The target is a DUF465 domain-containing protein from a Gammaproteobacteria bacterium, and the sequence shown may be a single domain of it. The site is a helical surface that mixes charged side chains with alanines, leucines and a histidine.

Target sequence: MSKAKPDPIHHRIRHLVSRFPDREEIIRKLHVTNVNFEALCDRYHQVSEEIEGLHRQGGAAVEDIDALKHRRAALEEELMGMMSAGTRI

The binder is a nanobody with three binding loops, CDR1 to CDR3, and starts as: QVQLAESGGGLVQPGGSLRLSCSASGGIFRIVLMGWYRQAPGKQRELVASIGASPSGSTNYADSVKGRFTISRDNVEKRVYLEMNNLKPEDTAVYYCNAENAFGQYWGQGTQVTVSS

Co-folded model of the target and the binder:
């Protein structure tokens, strides 16, 4: 694991970067420059953490996890659209 | 703040059909999900169906309505529909339109659906 973490955004974007590893630069840029992207990214993080938490517990109802996964997929689609529009530099 | 308006509820016989409509207006943040919940007297509000806001948005249905209900959206407008077929007395409830953005969920005032002889 790393030593001093230089980067307060790292934790907030880790799930999205894991999902789109070739997009980290645009993710970081939009996170800082676009309030809608930042808000959706933070929501994506919250939902991803919630899914991880339910998987660790092992007792969650399948319907609850499926609903969270549907919410996560919807957030991914919106974030993908914003990342694609933002690559026209 | 997002404003939601539902229409299409009513009284219908068992086996009948209804189509609910909901439009969203206002708000400055992107809506990521829209859908329908229902609440029968004495019960908790439950998800009926939801759909992602993107053109390829996937759908999610409660098990009790799969194969009978279809959610869809108008790609040009912030509008969703719930096509309800083969309605049963247990579908009787107030149906609420729902929209979700990064900060929370927004609700319509509800439309009554009653399935009765």
């Amino acid at each position: 694991m790393s030593k001093a973490k230089p980067d307060p955004i790292h934790h907030r974007i880790r799930h999205l970067v894991s999902r789109f590893p070739d997009r980290e630069e645009i993710i970081r840029k939009l996170h800082v420059t676009n309030v809608n992207f930042e808000a959706l990214c933070d929501r994506y993080h919250q939902v991803s953490e919630e899914i991880e938490g339910l998987h660790r517990q092992g007792g969650a109802a399948v319907e609850d996890i499926d609903a969270l996964k549907h919410r996560r997929a919807a957030l991914e689609e919106e974030l993908m659209g914003m990342m694609s529009a933002g690559t026209r530099i | 703040q997002v404003q939601l308006a539902e229409s299409g509820g009513g009284l219908v016989q068992p086996g009948g059909s209804l189509r609910l409509s909901c439009s969203a207006s206002g708000g400055i943040f992107r809506i990521v999900l829209m859908g329908w919940y229902r609440q029968a007297p004495g019960k908790q509000r439950e998800l009926v169906a939801s759909i992602g806001a993107s053109p390829s948005g996937s759908t999610n249905y409660a098990d009790s309505v799969k194969g009978r209900f279809t959610i869809s959206r108008d790609n040009v407008e912030k509008r969703v529909y719930l096509e309800m077929n083969n309605l049963k007395p247990e579908d009787t409830a107030v149906y609420y339109c729902n929209a979700e953005n990064a900060f929370g969920q927004y609700w319509g005032q509800g439309t009554q659906v009653t399935v009765s002889s």

Structures and outcomes here are computed rather than measured, so read every effect on binding as a prediction. Residues are numbered sequentially along each chain, not by an antibody scheme. Each design edits the template, meaning the best nanobody so far.

## Design 1

What happens on changing leucine 33 to phenylalanine in CDR1 and serine 50 to proline in CDR2?

Result: The design is predicted to bind more weakly. In the template, Leu33 rests against target Arg71 and Ser50 hydrogen-bonds to target His70. Proline has no hydroxyl for that bond, but the design cannot be placed reliably, so its contacts are unknown.

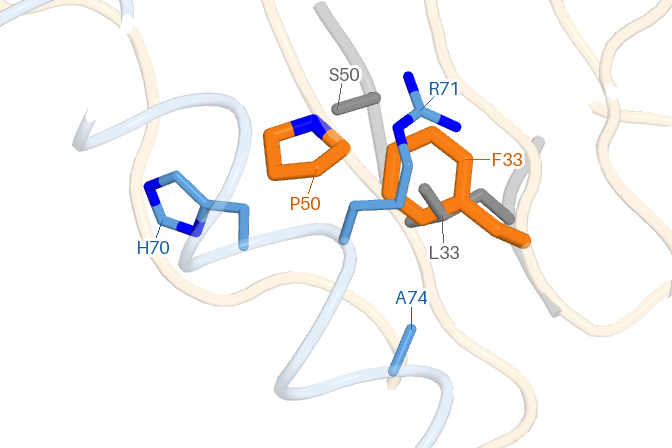
Leucine 33 to phenylalanine and serine 50 to proline, with old side chains gray, new ones orange, and target His70, Arg71 and Ala74 blue. The close-ups each come from a single predicted structure, whose polar contacts are dashed; only those that persist from model to model count as bonds in the text.

## Design 2

What about leucine 33 to threonine with serine 50 to histidine?

Result: A weaker binder is expected, again without a dependable pose. Threonine offers target Arg71 less nonpolar surface, and histidine may crowd target His70; either could be responsible.

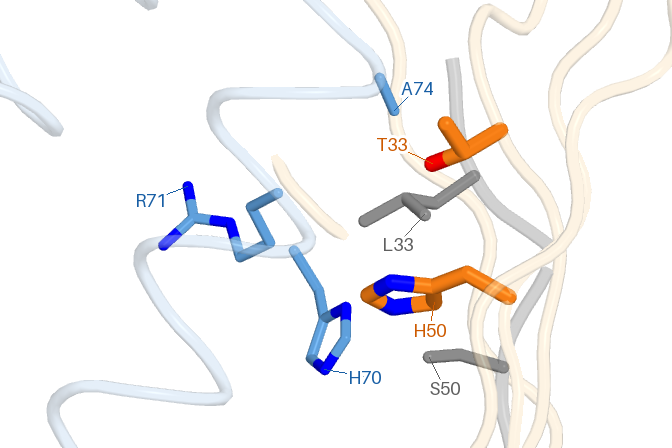
Leucine 33 to threonine and serine 50 to histidine, beside target His70, Arg71 and Ala74.

## Design 3

How does leucine 33 to isoleucine fare alone?

Result: It is predicted to bind far more tightly and becomes the template. Where leucine packed against target Arg71, isoleucine also reaches target His70 and Ala74. Branching closer to the backbone apparently fits this helix better. Binder Leu47 and Glu100 also gain packing against target Ala67 and Arg43, respectively.

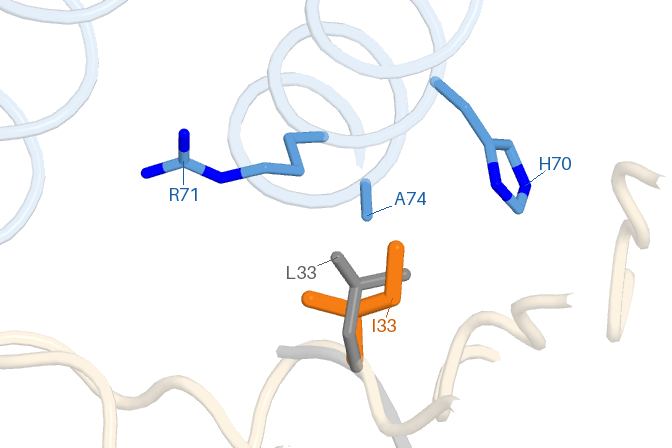
Leucine 33 to isoleucine, with target His70, Arg71 and Ala74.

## Design 4

What follows from serine 58 to threonine in CDR2 and alanine 102 to serine in CDR3?

Result: Weaker binding is predicted. Binder position 58 trades its backbone and side-chain hydrogen bonds with target His70 for one with target Glu77. Position 102 keeps target Leu40 but loses target Ala39. Either loss could matter.

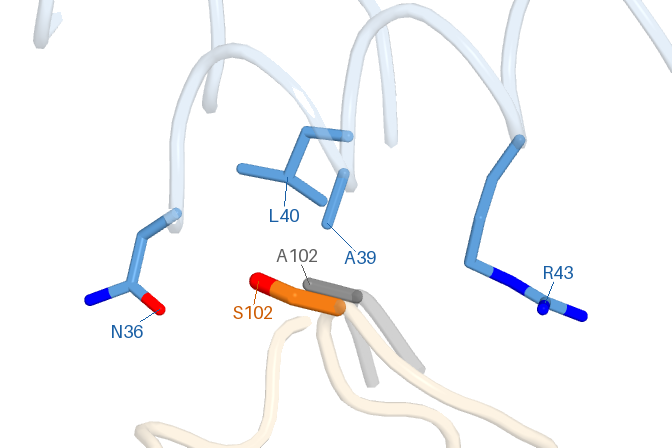
Alanine 102 to serine, with target Asn36, Ala39, Leu40 and Arg43.

## Design 5

How does the template respond to phenylalanine 29 to tyrosine in CDR1, plus serine 50 to lysine?

Result: This is expected to be a much weaker binder. Phe29 lay against target Asn36 and Ser50 bonded to target His70, but no trustworthy pose shows what replaces these contacts. A long, positive lysine may fit poorly where serine sat.

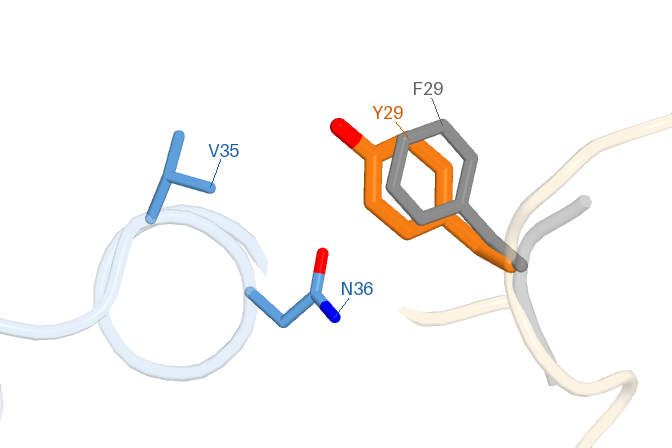
Phenylalanine 29 to tyrosine, overlaid on the template's pose near target Val35 and Asn36.

## Design 6

What do serine 50 to threonine and serine 58 to asparagine do together?

Result: The nanobody is predicted to bind more weakly. Thr50 still hydrogen-bonds to target His70, but Asn58 keeps only the backbone bond to it. Binder Ile33 also loses packing against that histidine, and binder Val32 against target Leu75, suggesting that the larger side chains disturb the fit.

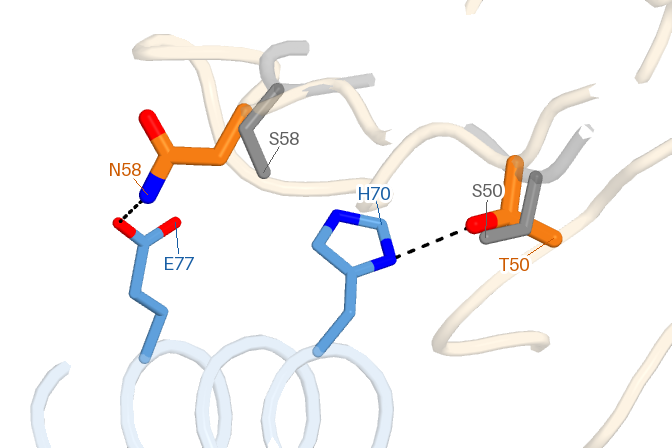
Serine 50 to threonine and serine 58 to asparagine, with target His70 and Glu77.

## Design 7

In CDR3, what is the effect of glutamate 100 to aspartate with glycine 104 to valine?

Result: Much weaker binding is expected, and the pose is uncertain. Glu100 formed salt bridges with target Arg43 and Arg71, while Gly104 grazed that same Arg43. Aspartate keeps the charge but may be too short to bridge both arginines, and valine may restrict the loop.

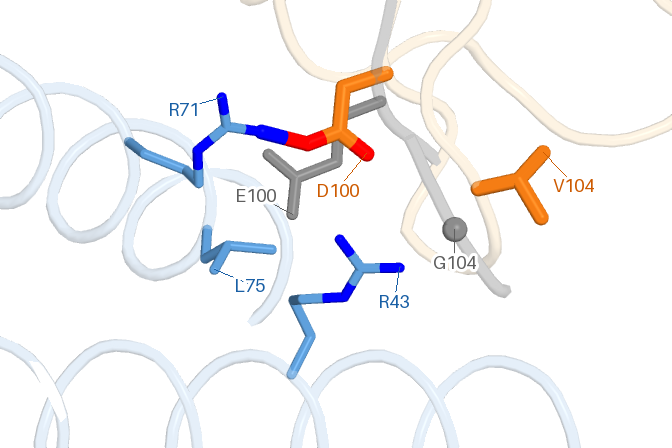
Glutamate 100 to aspartate and glycine 104 to valine, with target Arg43, Arg71 and Leu75.

## Design 8

And glutamate 100 to tryptophan with phenylalanine 103 to isoleucine, also in CDR3?

Result: The design is predicted to bind far more weakly and has no reliable placement. Tryptophan cannot form the salt bridges to the target's arginines, a plausible cost, though replacing the Phe103 ring that lay on target Ala39 may contribute.

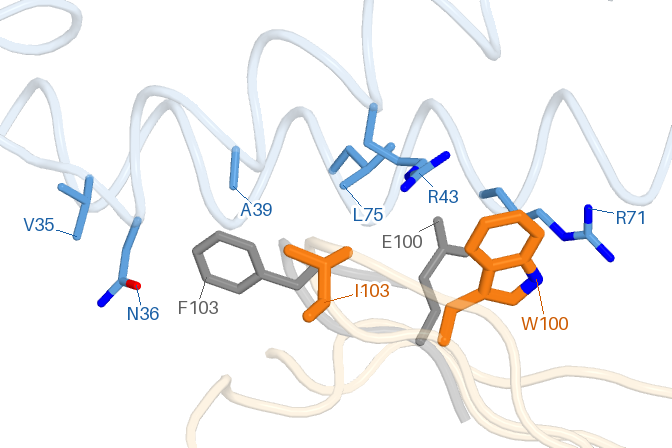
Glutamate 100 to tryptophan and phenylalanine 103 to isoleucine, near target Ala39, Arg43 and Arg71.

## Design 9

What comes of threonine 59 to asparagine in CDR2 and glutamine 105 to serine in CDR3?

Result: A much weaker binder is expected. Position 59 still only brushes target His70, while position 105 keeps a faint contact with target Arg43 and loses one with target Arg71. The harm may be indirect, since target His70 loses its packing with binder Ile33 and its side-chain bond from binder Ser58.

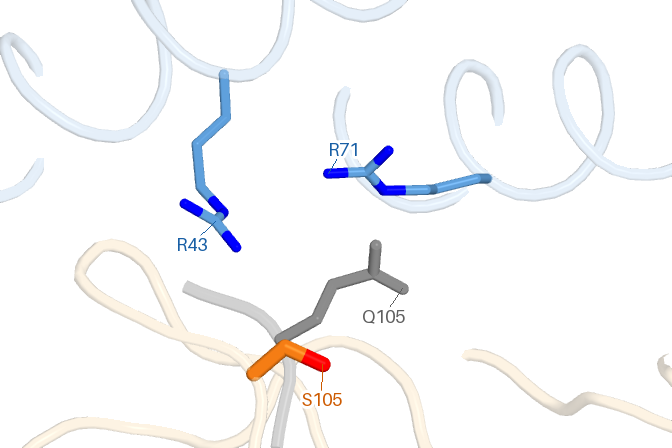
Glutamine 105 to serine, with target Arg43 and Arg71.

## Design 10

What does arginine 30 to histidine do in CDR1?

Result: The nanobody is predicted to bind more weakly. Arg30 packed against target Glu78 and formed a salt bridge with it. Histidine, shorter and mostly uncharged, hardly reaches that glutamate, which probably explains the decline.

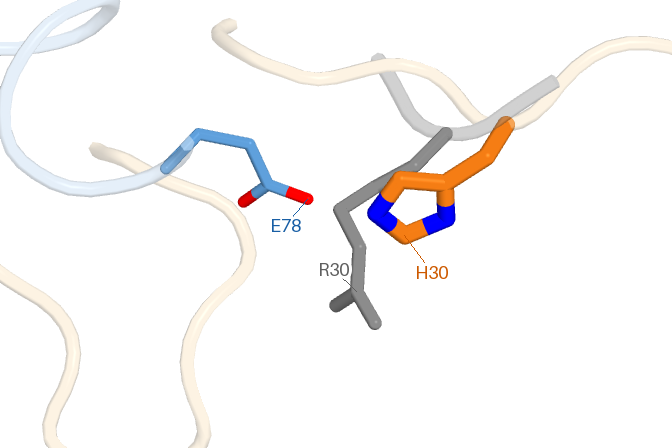
Arginine 30 to histidine, beside target Glu78.

## Design 11

How do serine 54 to leucine and serine 58 to isoleucine fare in CDR2?

Result: Predicted binding is far weaker, with no credible pose. Ser54 hydrogen-bonded to target Glu77 and Ser58 to target His70. Both replacements are bulkier and nonpolar, which may suit these polar neighbours poorly.

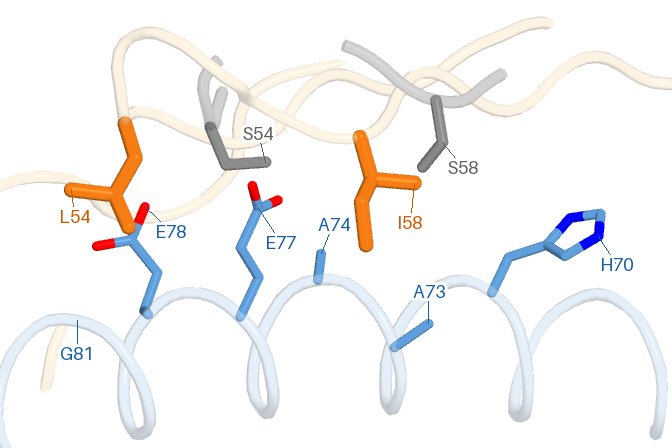
Serine 54 to leucine and serine 58 to isoleucine, near target His70, Ala73, Ala74 and Glu77.

## Design 12

What happens with serine 58 to glycine and glycine 104 to serine?

Result: This is expected to be a weaker binder. Gly58 retains only the backbone bond to target His70, and binder Ser54 loses its bond and packing with target Glu77. Position 104 remains marginal to target Arg43. A new backbone bond from binder Phe103 to that arginine apparently does not compensate.

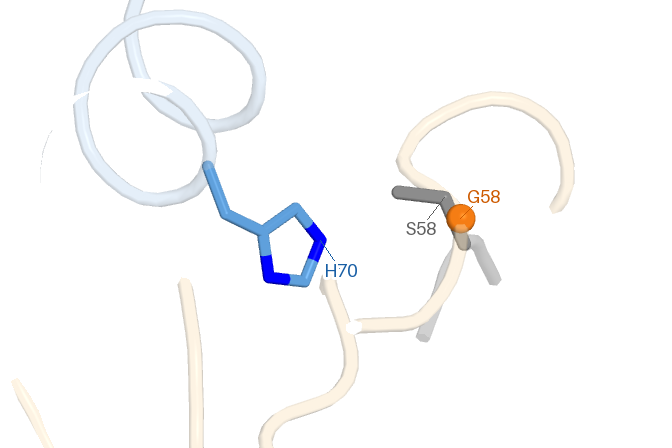
Serine 58 to glycine, beside target His70.

## Design 13

What about serine 54 to methionine alone?

Result: It is predicted to bind much more weakly. Methionine packs against target Glu77 and Glu78 but gives up serine's hydrogen bond to the former. A long, nonpolar side chain seems ill suited to this acidic patch.

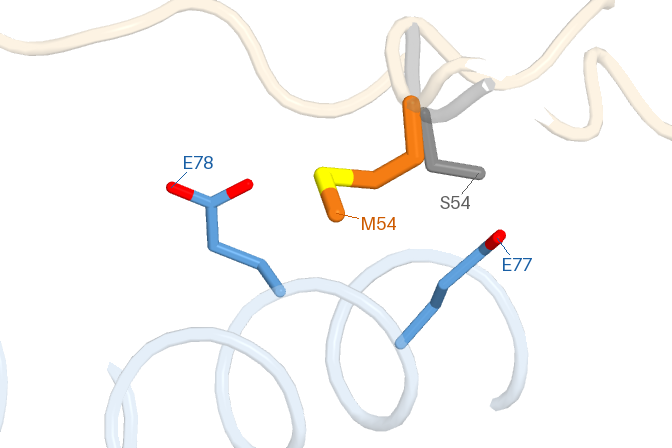
Serine 54 to methionine, with target Glu77 and Glu78.

## Design 14

Within CDR2, what follows from isoleucine 51 to leucine and serine 56 to glycine?

Result: A far weaker binder is expected. Ile51 only skimmed target His70, and Ser56 hydrogen-bonded to target Glu77. The edits might alter the loop's shape, but without a dependable pose the cause stays open.

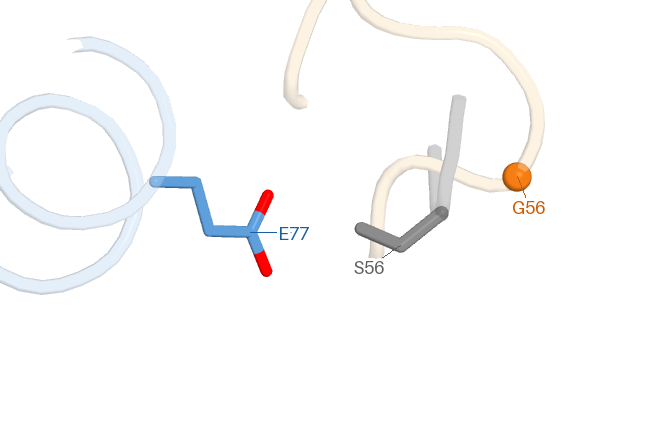
Serine 56 to glycine, overlaid on the template's pose near target Glu77.

## Design 15

How does serine 56 to asparagine compare with the template?

Result: It is predicted to bind about as tightly, and the template stays. Asn56 makes no lasting target contact, so the hydrogen bond to target Glu77 disappears, as does binder Ser54's packing there. Those contacts appear dispensable in this template.

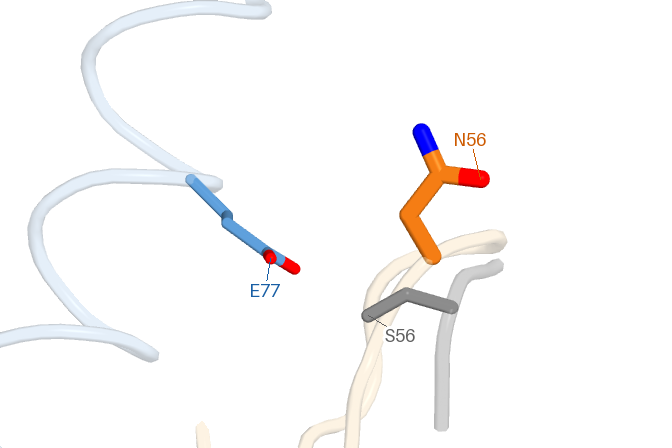
Serine 56 to asparagine, beside target Glu77.

## Design 16

What is the effect of phenylalanine 29 to arginine with alanine 102 to serine?

Result: The design is expected to be a stronger binder, and both edits enter the template. Arg29 preserves the packing against target Asn36, Ser102 preserves that against target Ala39 and Leu40, and each adds a hydrogen bond to Asn36. These bonds may outweigh binder Phe103's lost contact with target Ala39. Ser102 also appears in design 4, without this bond, and neither edit is tested alone.

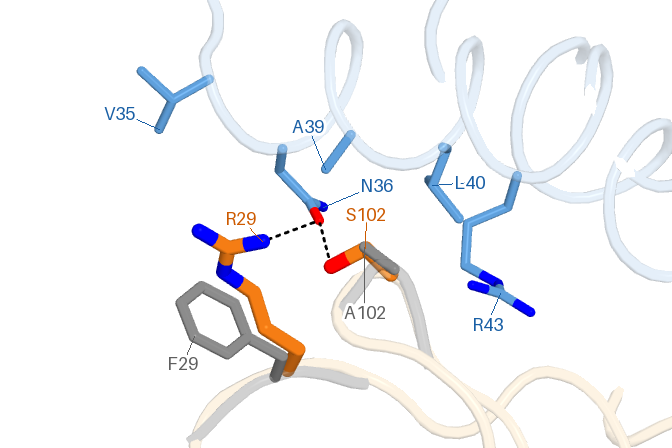
Phenylalanine 29 to arginine and alanine 102 to serine, near target Asn36, Ala39 and Leu40.

## Design 17

What do glycine 52 to isoleucine and serine 54 to glycine do in CDR2?

Result: The nanobody is predicted to bind more tightly, and both edits are kept. Gly52 scarcely met target His70, whereas isoleucine covers target His70, Ala73 and Ala74, plausibly burying more nonpolar surface. Gly54 gives up serine's bond and packing with target Glu77, but binder Ser56 gains a backbone bond there. Elsewhere, binder Phe103 regains target Ala39, while binder Arg29 loses target Asn36 and binder Val32 loses target Leu75. The two edits' contributions cannot be separated.

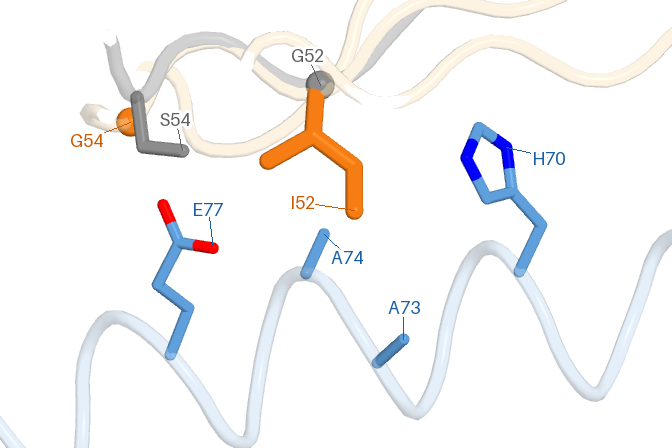
Glycine 52 to isoleucine and serine 54 to glycine, with target His70, Ala73, Ala74 and Glu77.

## The overall picture

Design 17 is the best overall and is predicted to bind far more tightly than the starting nanobody, with a confidently modelled interface. Its new residues are Arg29, Ile33, Ile52, Gly54 and Ser102.

Final sequence: QVQLAESGGGLVQPGGSLRLSCSASGGIRRIVIMGWYRQAPGKQRELVASIIAGPSGSTNYADSVKGRFTISRDNVEKRVYLEMNNLKPEDTAVYYCNAENSFGQYWGQGTQVTVSS

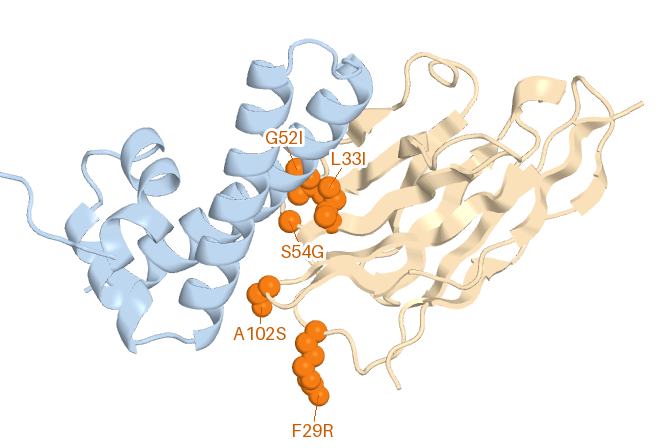
The final complex, with the target pale blue, the binder pale orange and side chains that differ from the start as orange spheres.

The predictions favor branched, nonpolar side chains against the target helix from His70 to Ala74. Binder Ile33 is the clearest case, with Ile52 supported only alongside Gly54. Around that patch, they favor serines at binder positions 50 and 58 to hydrogen-bond with target His70. They also favor long, complementary charges: binder Arg30 for target Glu78, and binder Glu100 for target Arg43 and Arg71. Binder Ser102 and Phe103 cover target Asn36, Ala39 and Leu40; Arg29 and Ser102 are favored as a pair, although their hydrogen bonds do not persist in the final model.

The predictions argue against bulky nonpolar residues at binder position 54 and against losing the salt bridge at 30. Replacing binder Ser50, Ser58 or Glu100 also looks unfavorable, though that evidence comes entirely from paired edits.